Reading substitutions in a nanobody against ATP synthase subunit delta

The target, ATP synthase subunit delta from Eubacteriales (possibly one domain of it): MAELVSKRYASALFELAFEEQKHHKVQEELAFIRSCIEDEPSFFELLKSPLITADEKKDIISNIFRDRVCMEVLNFLYIIIDKGREAYIKDIVNEYILLVDSVQNKVDAVAITAVPMEKQDLLMLQANLSKSSGKNIQLQNQVDPTIIGGVLVKIGDKVIDGTIKNRLATMQEQLSKILV

The starting nanobody: QVQLVESGGGLVQPGGSLRLSCAASGSISNSLLMGWYRQAPGKQRELVAHIYRGGQIEYADSVKGRFTISRDNAKNTVYLQMNSLKPEDTAVYYCNEIDLYRAGRPGIDVSDFVSWGQGTQVTVSS

Computed backbone of the complex, before any changes:
Amino acid sequence: MAELVSKRYASALFELAFEEQKHHKVQEELAFIRSCIEDEPSFFELLKSPLITADEKKDIISNIFRDRVCMEVLNFLYIIIDKGREAYIKDIVNEYILLVDSVQNKVDAVAITAVPMEKQDLLMLQANLSKSSGKNIQLQNQVDPTIIGGVLVKIGDKVIDGTIKNRLATMQEQLSKILV
Amino acid sequence: QVQLVESGGGLVQPGGSLRLSCAASGSISNSLLMGWYRQAPGKQRELVAHIYRGGQIEYADSVKGRFTISRDNAKNTVYLQMNSLKPEDTAVYYCNEIDLYRAGRPGIDVSDFVSWGQGTQVTVSS
Repeated sequence: MAELVSKRYASALFELAFEEQKHHKVQEELAFIRSCIEDEPSFFELLKSPLITADEKKDIISNIFRDRVCMEVLNFLYIIIDKGREAYIKDIVNEYILLVDSVQNKVDAVAITAVPMEKQDLLMLQANLSKSSGKNIQLQNQVDPTIIGGVLVKIGDKVIDGTIKNRLATMQEQLSKILV
Repeated sequence: QVQLVESGGGLVQPGGSLRLSCAASGSISNSLLMGWYRQAPGKQRELVAHIYRGGQIEYADSVKGRFTISRDNAKNTVYLQMNSLKPEDTAVYYCNEIDLYRAGRPGIDVSDFVSWGQGTQVTVSS
């Protein structure tokens, strides 16, 4: 529940900031807000308190942040207050940072197979390739009936040939090294 | 800047009582909140009680029914009456104030309108 809420809020801000090419600036501003809350626990308790009205919280936020963050971030904090989501601010910042990281590492790739891949197999291959490459792989499946078993993966300008055809060539190369 | 000085800490047996005082160097009548926090060794500082300018009070769940916060604006003093003390109440207790008017320019740092005392030790031992 808390993770879903934090992802939703972070995604909304990220989409706005990314469209305007401000996503790194917004990241810096959110990190600053997080540090204020972490460095001063009585301030965070004040923001979370149901005994302070939303208007009072917004006045406090405006006094502190108006000259330190862009209008989009300031308005975003107002929305968090209006929705009573103040307790999630740190989690929202953390999710936003993950979104910035994922876009910087995104790579499109194609898995070429003789028959269509099951969706679950495609997702598993995508996850494995992402883990091994350190990139955020976005994998699509293309069907090419001329493939002799296995999977041919194209990542950017690199090709990984897991077909039976390539296994034979690999075996021949290994035998060449042994037989000198 | 208001200075906050805590007193009234000490060694007490379980089930005993202590009354903490926090004397402020200036007026607290316009403070948005006054409060008590505590920090046990190796732990983060945690909220014990807040008292707001309008008289509303909030307590941490762990102390509800045992602790009472009050203030005397004429004496610029905040009190914490601690009853039915337990070993887990052992900590340094810090007085806290937030006063937006004292630091009330736009663009202020949070640290400019938050004040802390130096703390008073409370030890509850068998």

The site comprises target F32, C36, P41, S42, F43, E45, L46, I60, N63 and I64 in helices, and target E40, S49, P50, L51, I52 and R68 in loops. Residues not introduced as the target's belong to the nanobody, and numbering runs sequentially along each chain, without an antibody scheme.

Every structure here is modeled, and every verdict on binding is a prediction drawn from the model, not a measurement. Each mutant is compared with its parent, the best design up to that point.

1. Problem: What do D109T and V110P do in CDR3? Solution: The mutant outperforms the starting design in silico and becomes the parent. T109 gives up a salt bridge and only grazes target R68. P110 keeps valine's contacts with target E40 and F43 while trading I64 for C36, and F113 gains target F43. Proline may stiffen the loop against this largely nonpolar patch, though neither substitution is tested alone.

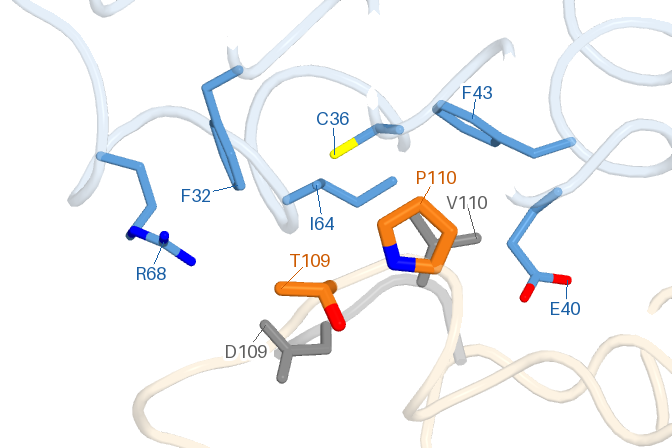
V110P and D109T near target C36, E40, F43, I64 and R68, with old side chains gray, new ones orange and target residues blue. Here and below, any dashes link polar atoms that lie close in one sampled model; only those that persist from model to model count as bonds in the text.

2. Problem: How does L32W in CDR1 fare with F113W in CDR3? Solution: Predicted binding is weaker, so the parent stays. Position 32 shifts from target L46 to I60, while W113 holds target I64 but loses F43. L33 and Y52 pick up target L46, yet the bulkier rings may fit less snugly.

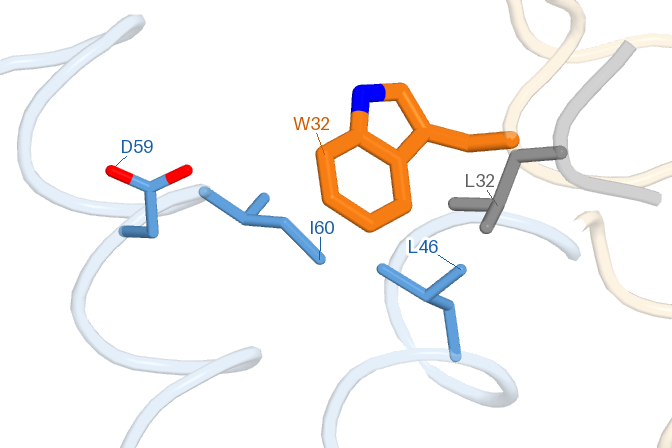
L32W with target L46, D59 and I60.

3. Problem: What follows from L100F and F113A in CDR3? Solution: The predicted loss is large, and both are dropped. L100 lies against target I60 in the parent, and F113 against target F43 and I64. The mutant cannot be placed reliably, so its contacts offer no explanation.

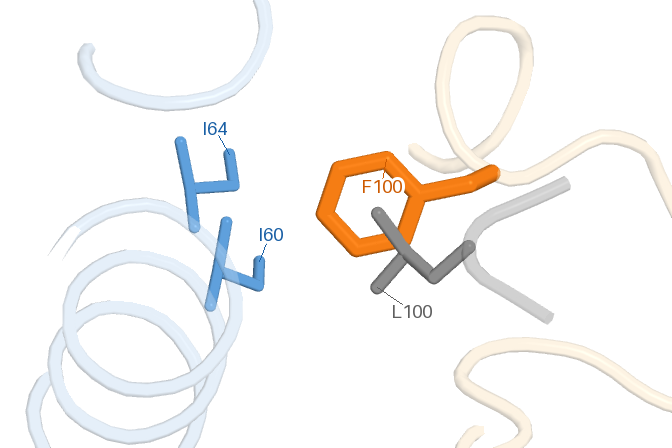
L100F with target I60 and I64.

4. Problem: What happens with Y52W in CDR2 and N96T in CDR3? Solution: The mutant underperforms in silico and is set aside. W52 keeps target L51 and I52 and reaches L46, but loses tyrosine's hydrogen bond to target S49. The shorter T96 loses a hydrogen bond to target S42. Extra surface may not repay these polar losses.

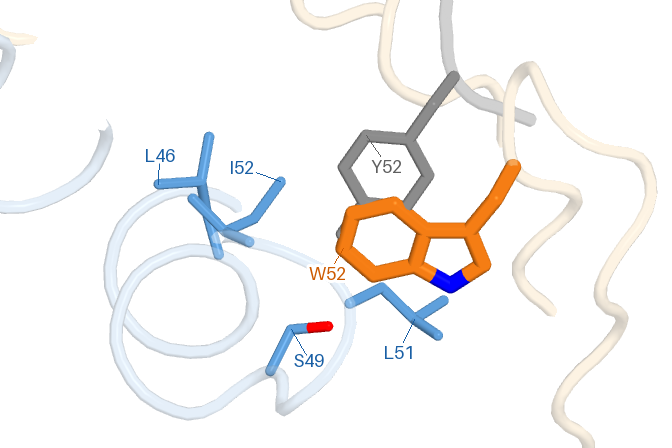
Y52W with target L46, S49, L51 and I52.

5. Problem: How do F113E and V114I in CDR3 compare with the parent? Solution: This is a much poorer predicted binder, and is discarded. I114 adds target F43 to valine's contact with E40, but E113 leaves target F43 and I64 and merely brushes N63. A carboxylate is probably ill suited to that hydrophobic surface.

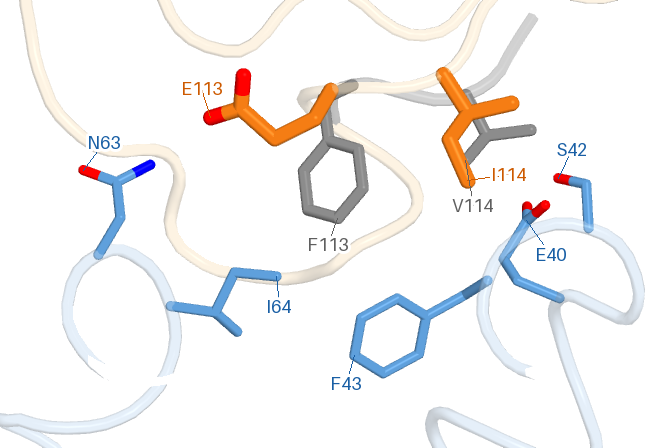
V114I and F113E with target E40, S42, F43, N63 and I64.

6. Problem: What comes of S29E in CDR1 and G104R in CDR3? Solution: There is a predicted gain, and both carry forward. Neither position touches the target consistently before or after, so the contacts do not explain it.

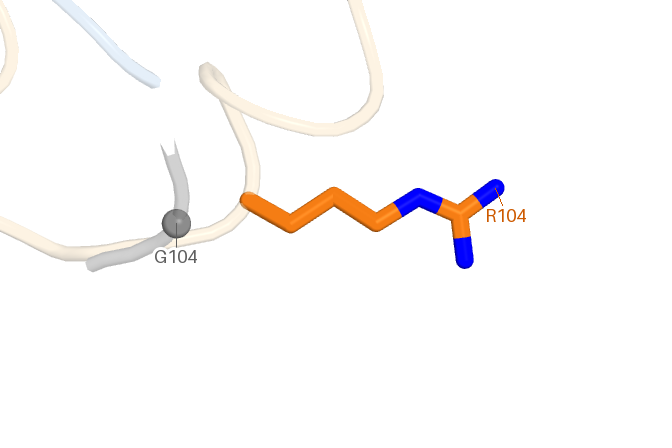
G104R, with the old binder laid onto the new pose and no target residue close enough to draw.

7. Problem: What is the effect of I57M in CDR2 with I98L in CDR3? Solution: The mutant is expected to be a weaker binder, leaving the parent in place. Position 57 skims target L51 either way. L98 keeps target L46 but loses S42, and L32 slips off target L46. Isoleucine's particular shape may matter here.

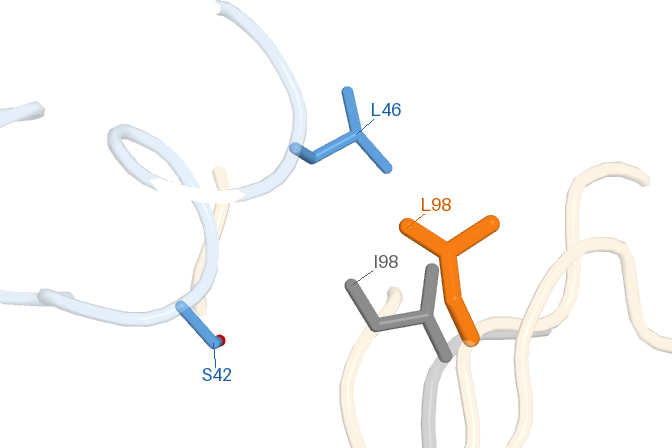
I98L with target S42 and L46.

8. Problem: Where do F113M and V114Y in CDR3 lead? Solution: Predicted binding is far weaker, and neither is kept. M113 retains target F43 and I64 and adds I60, while Y114 hydrogen-bonds to the backbone of target S42 and F43. However, L32 loses target L46, Y37 loses target E45, and W116 loses its hydrogen bond to target E40. The large tyrosine may displace the framework.

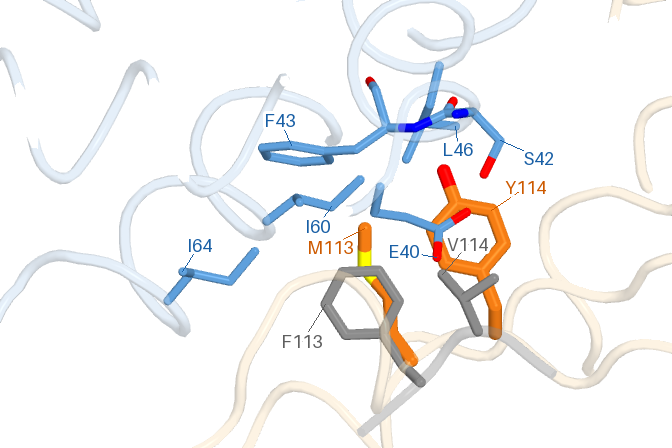
F113M and V114Y with target E40, S42, F43, L46, I60 and I64.

9. Problem: How do I98T and A103T fare in CDR3? Solution: They bring a predicted loss and are dropped. Like leucine, T98 keeps target L46 but not S42, and T103 loses alanine's backbone hydrogen bond to target N63. L32 and F113 also lose packing, which a new hydrogen bond from S111 to target E40 apparently cannot offset.

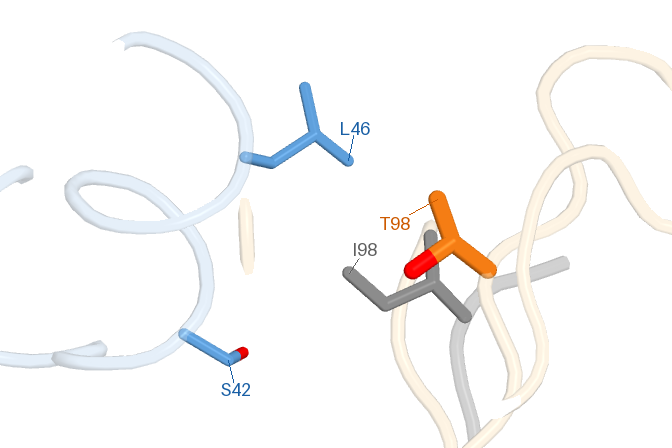
I98T with target S42 and L46.

10. Problem: What do F113V and V114H do in CDR3? Solution: The mutant underperforms heavily in silico, so the parent stands. The small V113 loses target F43 and scarcely reaches I64. H114 trades target E40 for a hydrogen bond to S42. L32, Y37 and W116 suffer the same losses as with Y114, suggesting that a ring at 114 is disruptive.

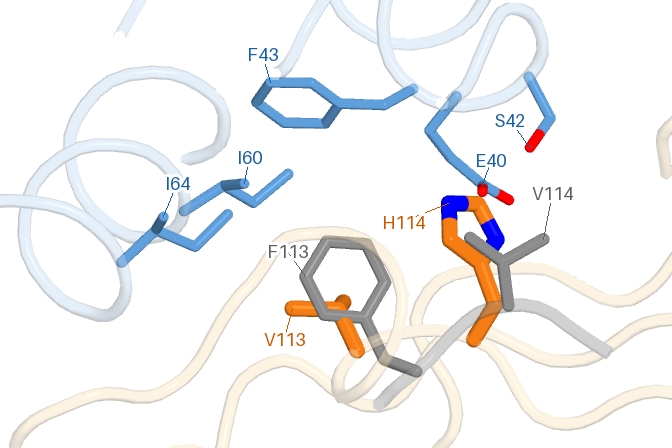
V114H and F113V with target E40, S42, F43, I60 and I64.

11. Problem: What results from S111N and F113R in CDR3? Solution: A much weaker binder is expected, and the pair is discarded. Position 111 remains peripheral, near target E40. R113 swaps packing against target F43 and I64 for a hydrogen bond to N63, while Y37 and L47 lose target E45. Positive charge seems no more welcome at 113 than negative.

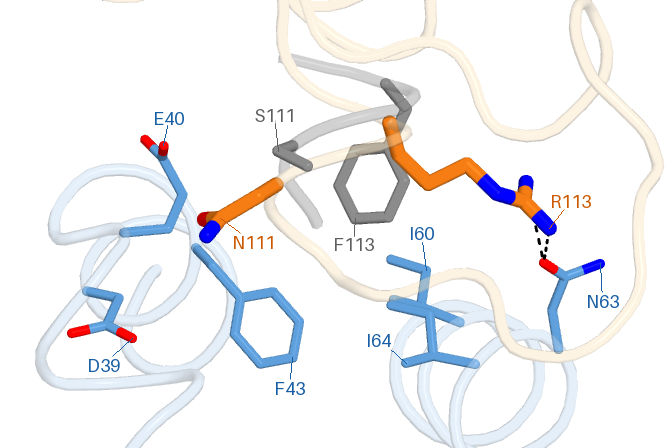
F113R and S111N with target D39, E40, F43, I60, N63 and I64.

12. Problem: How does Q56L in CDR2 fare with P106V in CDR3? Solution: The mutant is a poorer predicted binder and is not kept. L56 rests against target L51 as glutamine does, and V106 loses only a faint touch on target D67. These contacts explain little, though removing proline could loosen the loop.

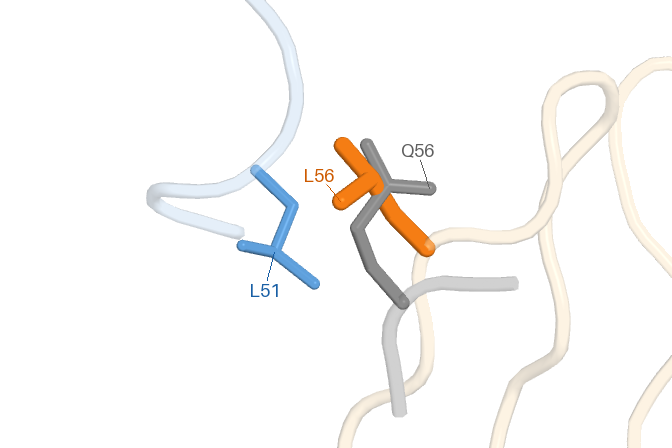
Q56L with target L51.

13. Problem: What does T109L do in CDR3? Solution: Predicted binding is stronger, and this becomes the parent. Threonine makes no lasting contact, whereas leucine lies against target R68, probably along its hydrocarbon stem. G107 also gains a backbone-to-backbone hydrogen bond with target N63. Made alone, this substitution can take the credit.

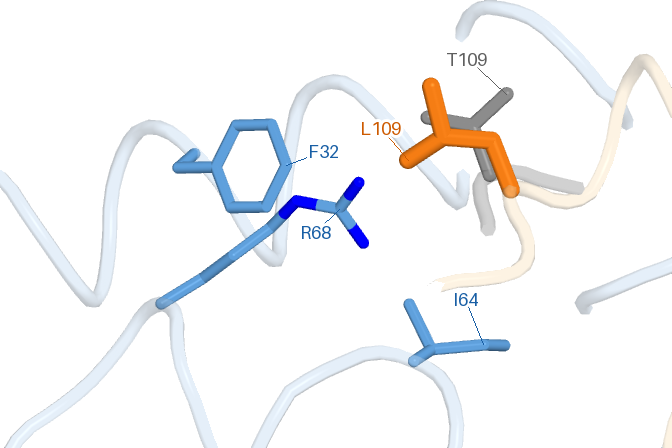
T109L with target F32, I64 and R68.

14. Problem: What follows from Y52M in CDR2 and F113L in CDR3? Solution: The result is a large predicted loss, and the parent stays. M52 preserves the packing against target L51 and I52, but L113 loses target F43 and hardly meets I64. That points toward 113, where being hydrophobic does not seem to be enough.

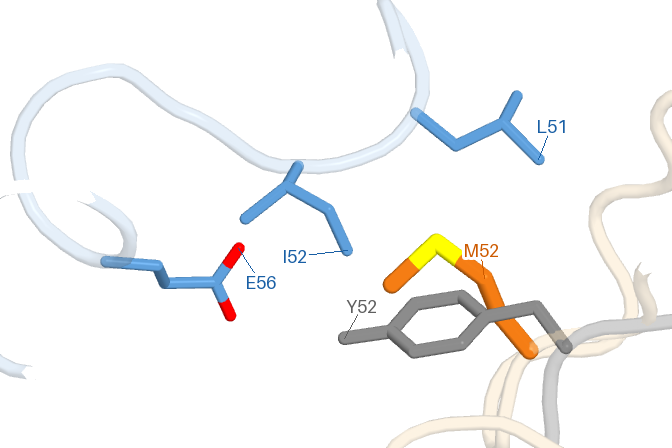
Y52M with target L51, I52 and E56.

15. Problem: What happens with E58R in CDR2 plus P106F and S111Q in CDR3? Solution: The mutant underperforms in silico and is dropped. R58 forms a salt bridge with target E45 but gives up target L51 and a hydrogen bond to S49. F106 gains target R66 and D67, while Q111 stays marginal. An exposed salt bridge may be worth less than the grip on the target loop.

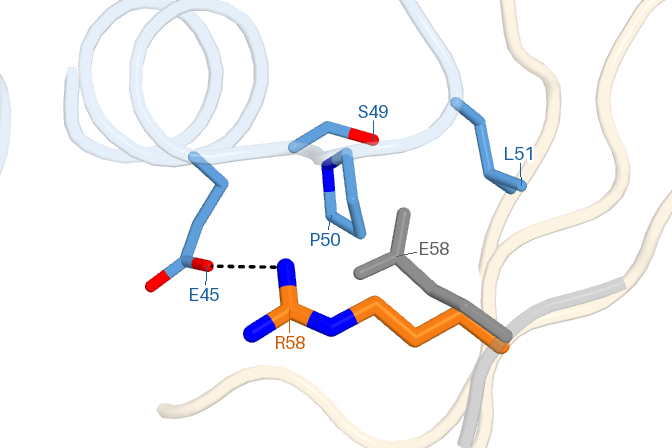
E58R with target E45, S49, P50 and L51.

16. Problem: How do Y101E, A103V and I108V fare in CDR3? Solution: This is a better predicted binder, and all three carry forward. V103 keeps the backbone hydrogen bond to target N63 and adds packing against I60. V108 loses target N63 but keeps its backbone hydrogen bond to R68, and W116 gains target P41. Position 101 stays clear of the target. The added nonpolar contact is a plausible, unisolated cause.

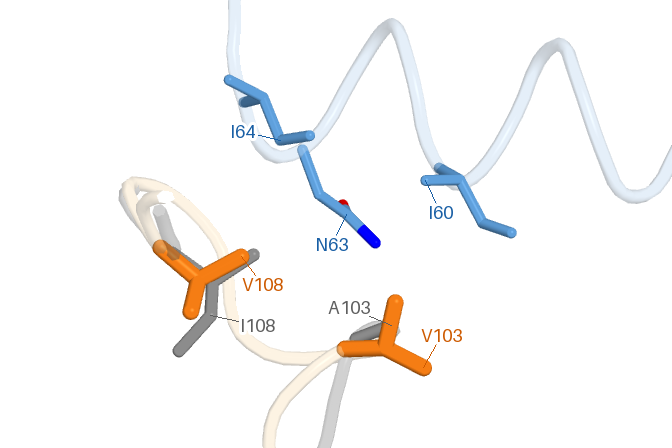
I108V and A103V with target I60, N63 and I64.

17. Problem: What do G107E and L109D do in CDR3? Solution: Predicted binding is weaker, so the parent is retained. E107 keeps glycine's backbone hydrogen bonds but brings negative charge close to target D67. D109 replaces leucine's packing with a salt bridge to target R68, while V108 loses its hydrogen bond there. Repulsion and lost packing may outweigh the ion pair.

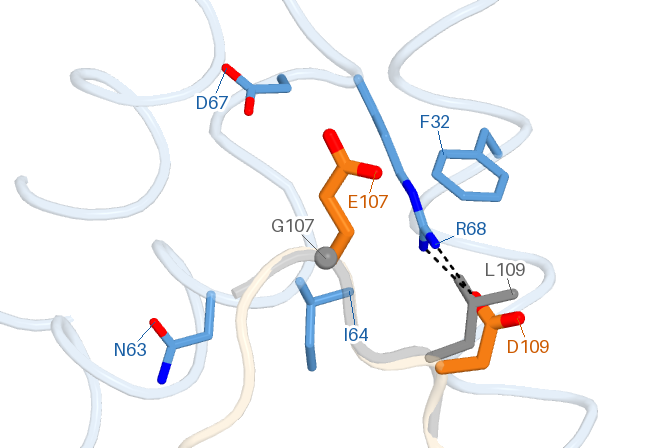
G107E and L109D with target F32, N63, I64, D67 and R68.

The best design overall is mutant 16, which carries S29E, Y101E, A103V, G104R, I108V, D109L and V110P. It is expected to be a far stronger binder than the starting design, and its interface is modeled with confidence.

Its sequence: QVQLVESGGGLVQPGGSLRLSCAASGSIENSLLMGWYRQAPGKQRELVAHIYRGGQIEYADSVKGRFTISRDNAKNTVYLQMNSLKPEDTAVYYCNEIDLERVRRPGVLPSDFVSWGQGTQVTVSS

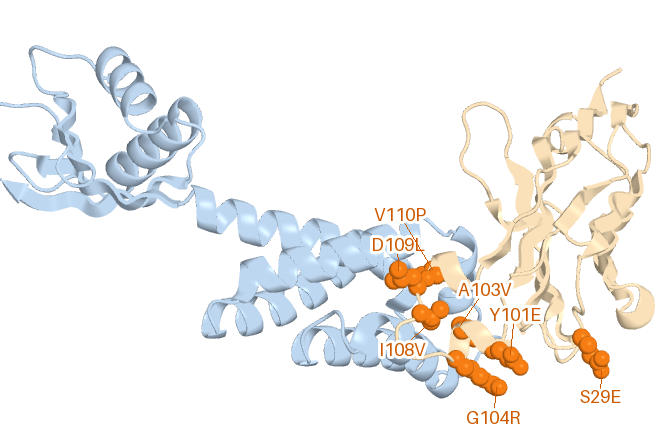
The final complex, with the target pale blue, the nanobody pale orange and side chains that differ from the start as orange spheres.

For this target, the predictions favor nonpolar CDR3 side chains on the helical patch: F113 against target F43 and I64, P110 beside it, V103 on target I60 and L109 along target R68. Every mutant replacing F113 is predicted to lose, usually heavily, although each carries a second substitution. Backbone hydrogen bonds to target N63 and R68 secure the loop.

Around target E40, S42, E45 and L46, they favor a compact V114, isoleucine at 98, leucine at 32, the framework contacts of Y37 and L47, and hydrogen bonds from N96 and W116. At the target loop bearing S49 and L51, they favor Y52 and E58, which combine packing with hydrogen bonding.

The predictions argue against charge at 113, rings at 114, an acid beside target D67, and trading established packing for a salt bridge.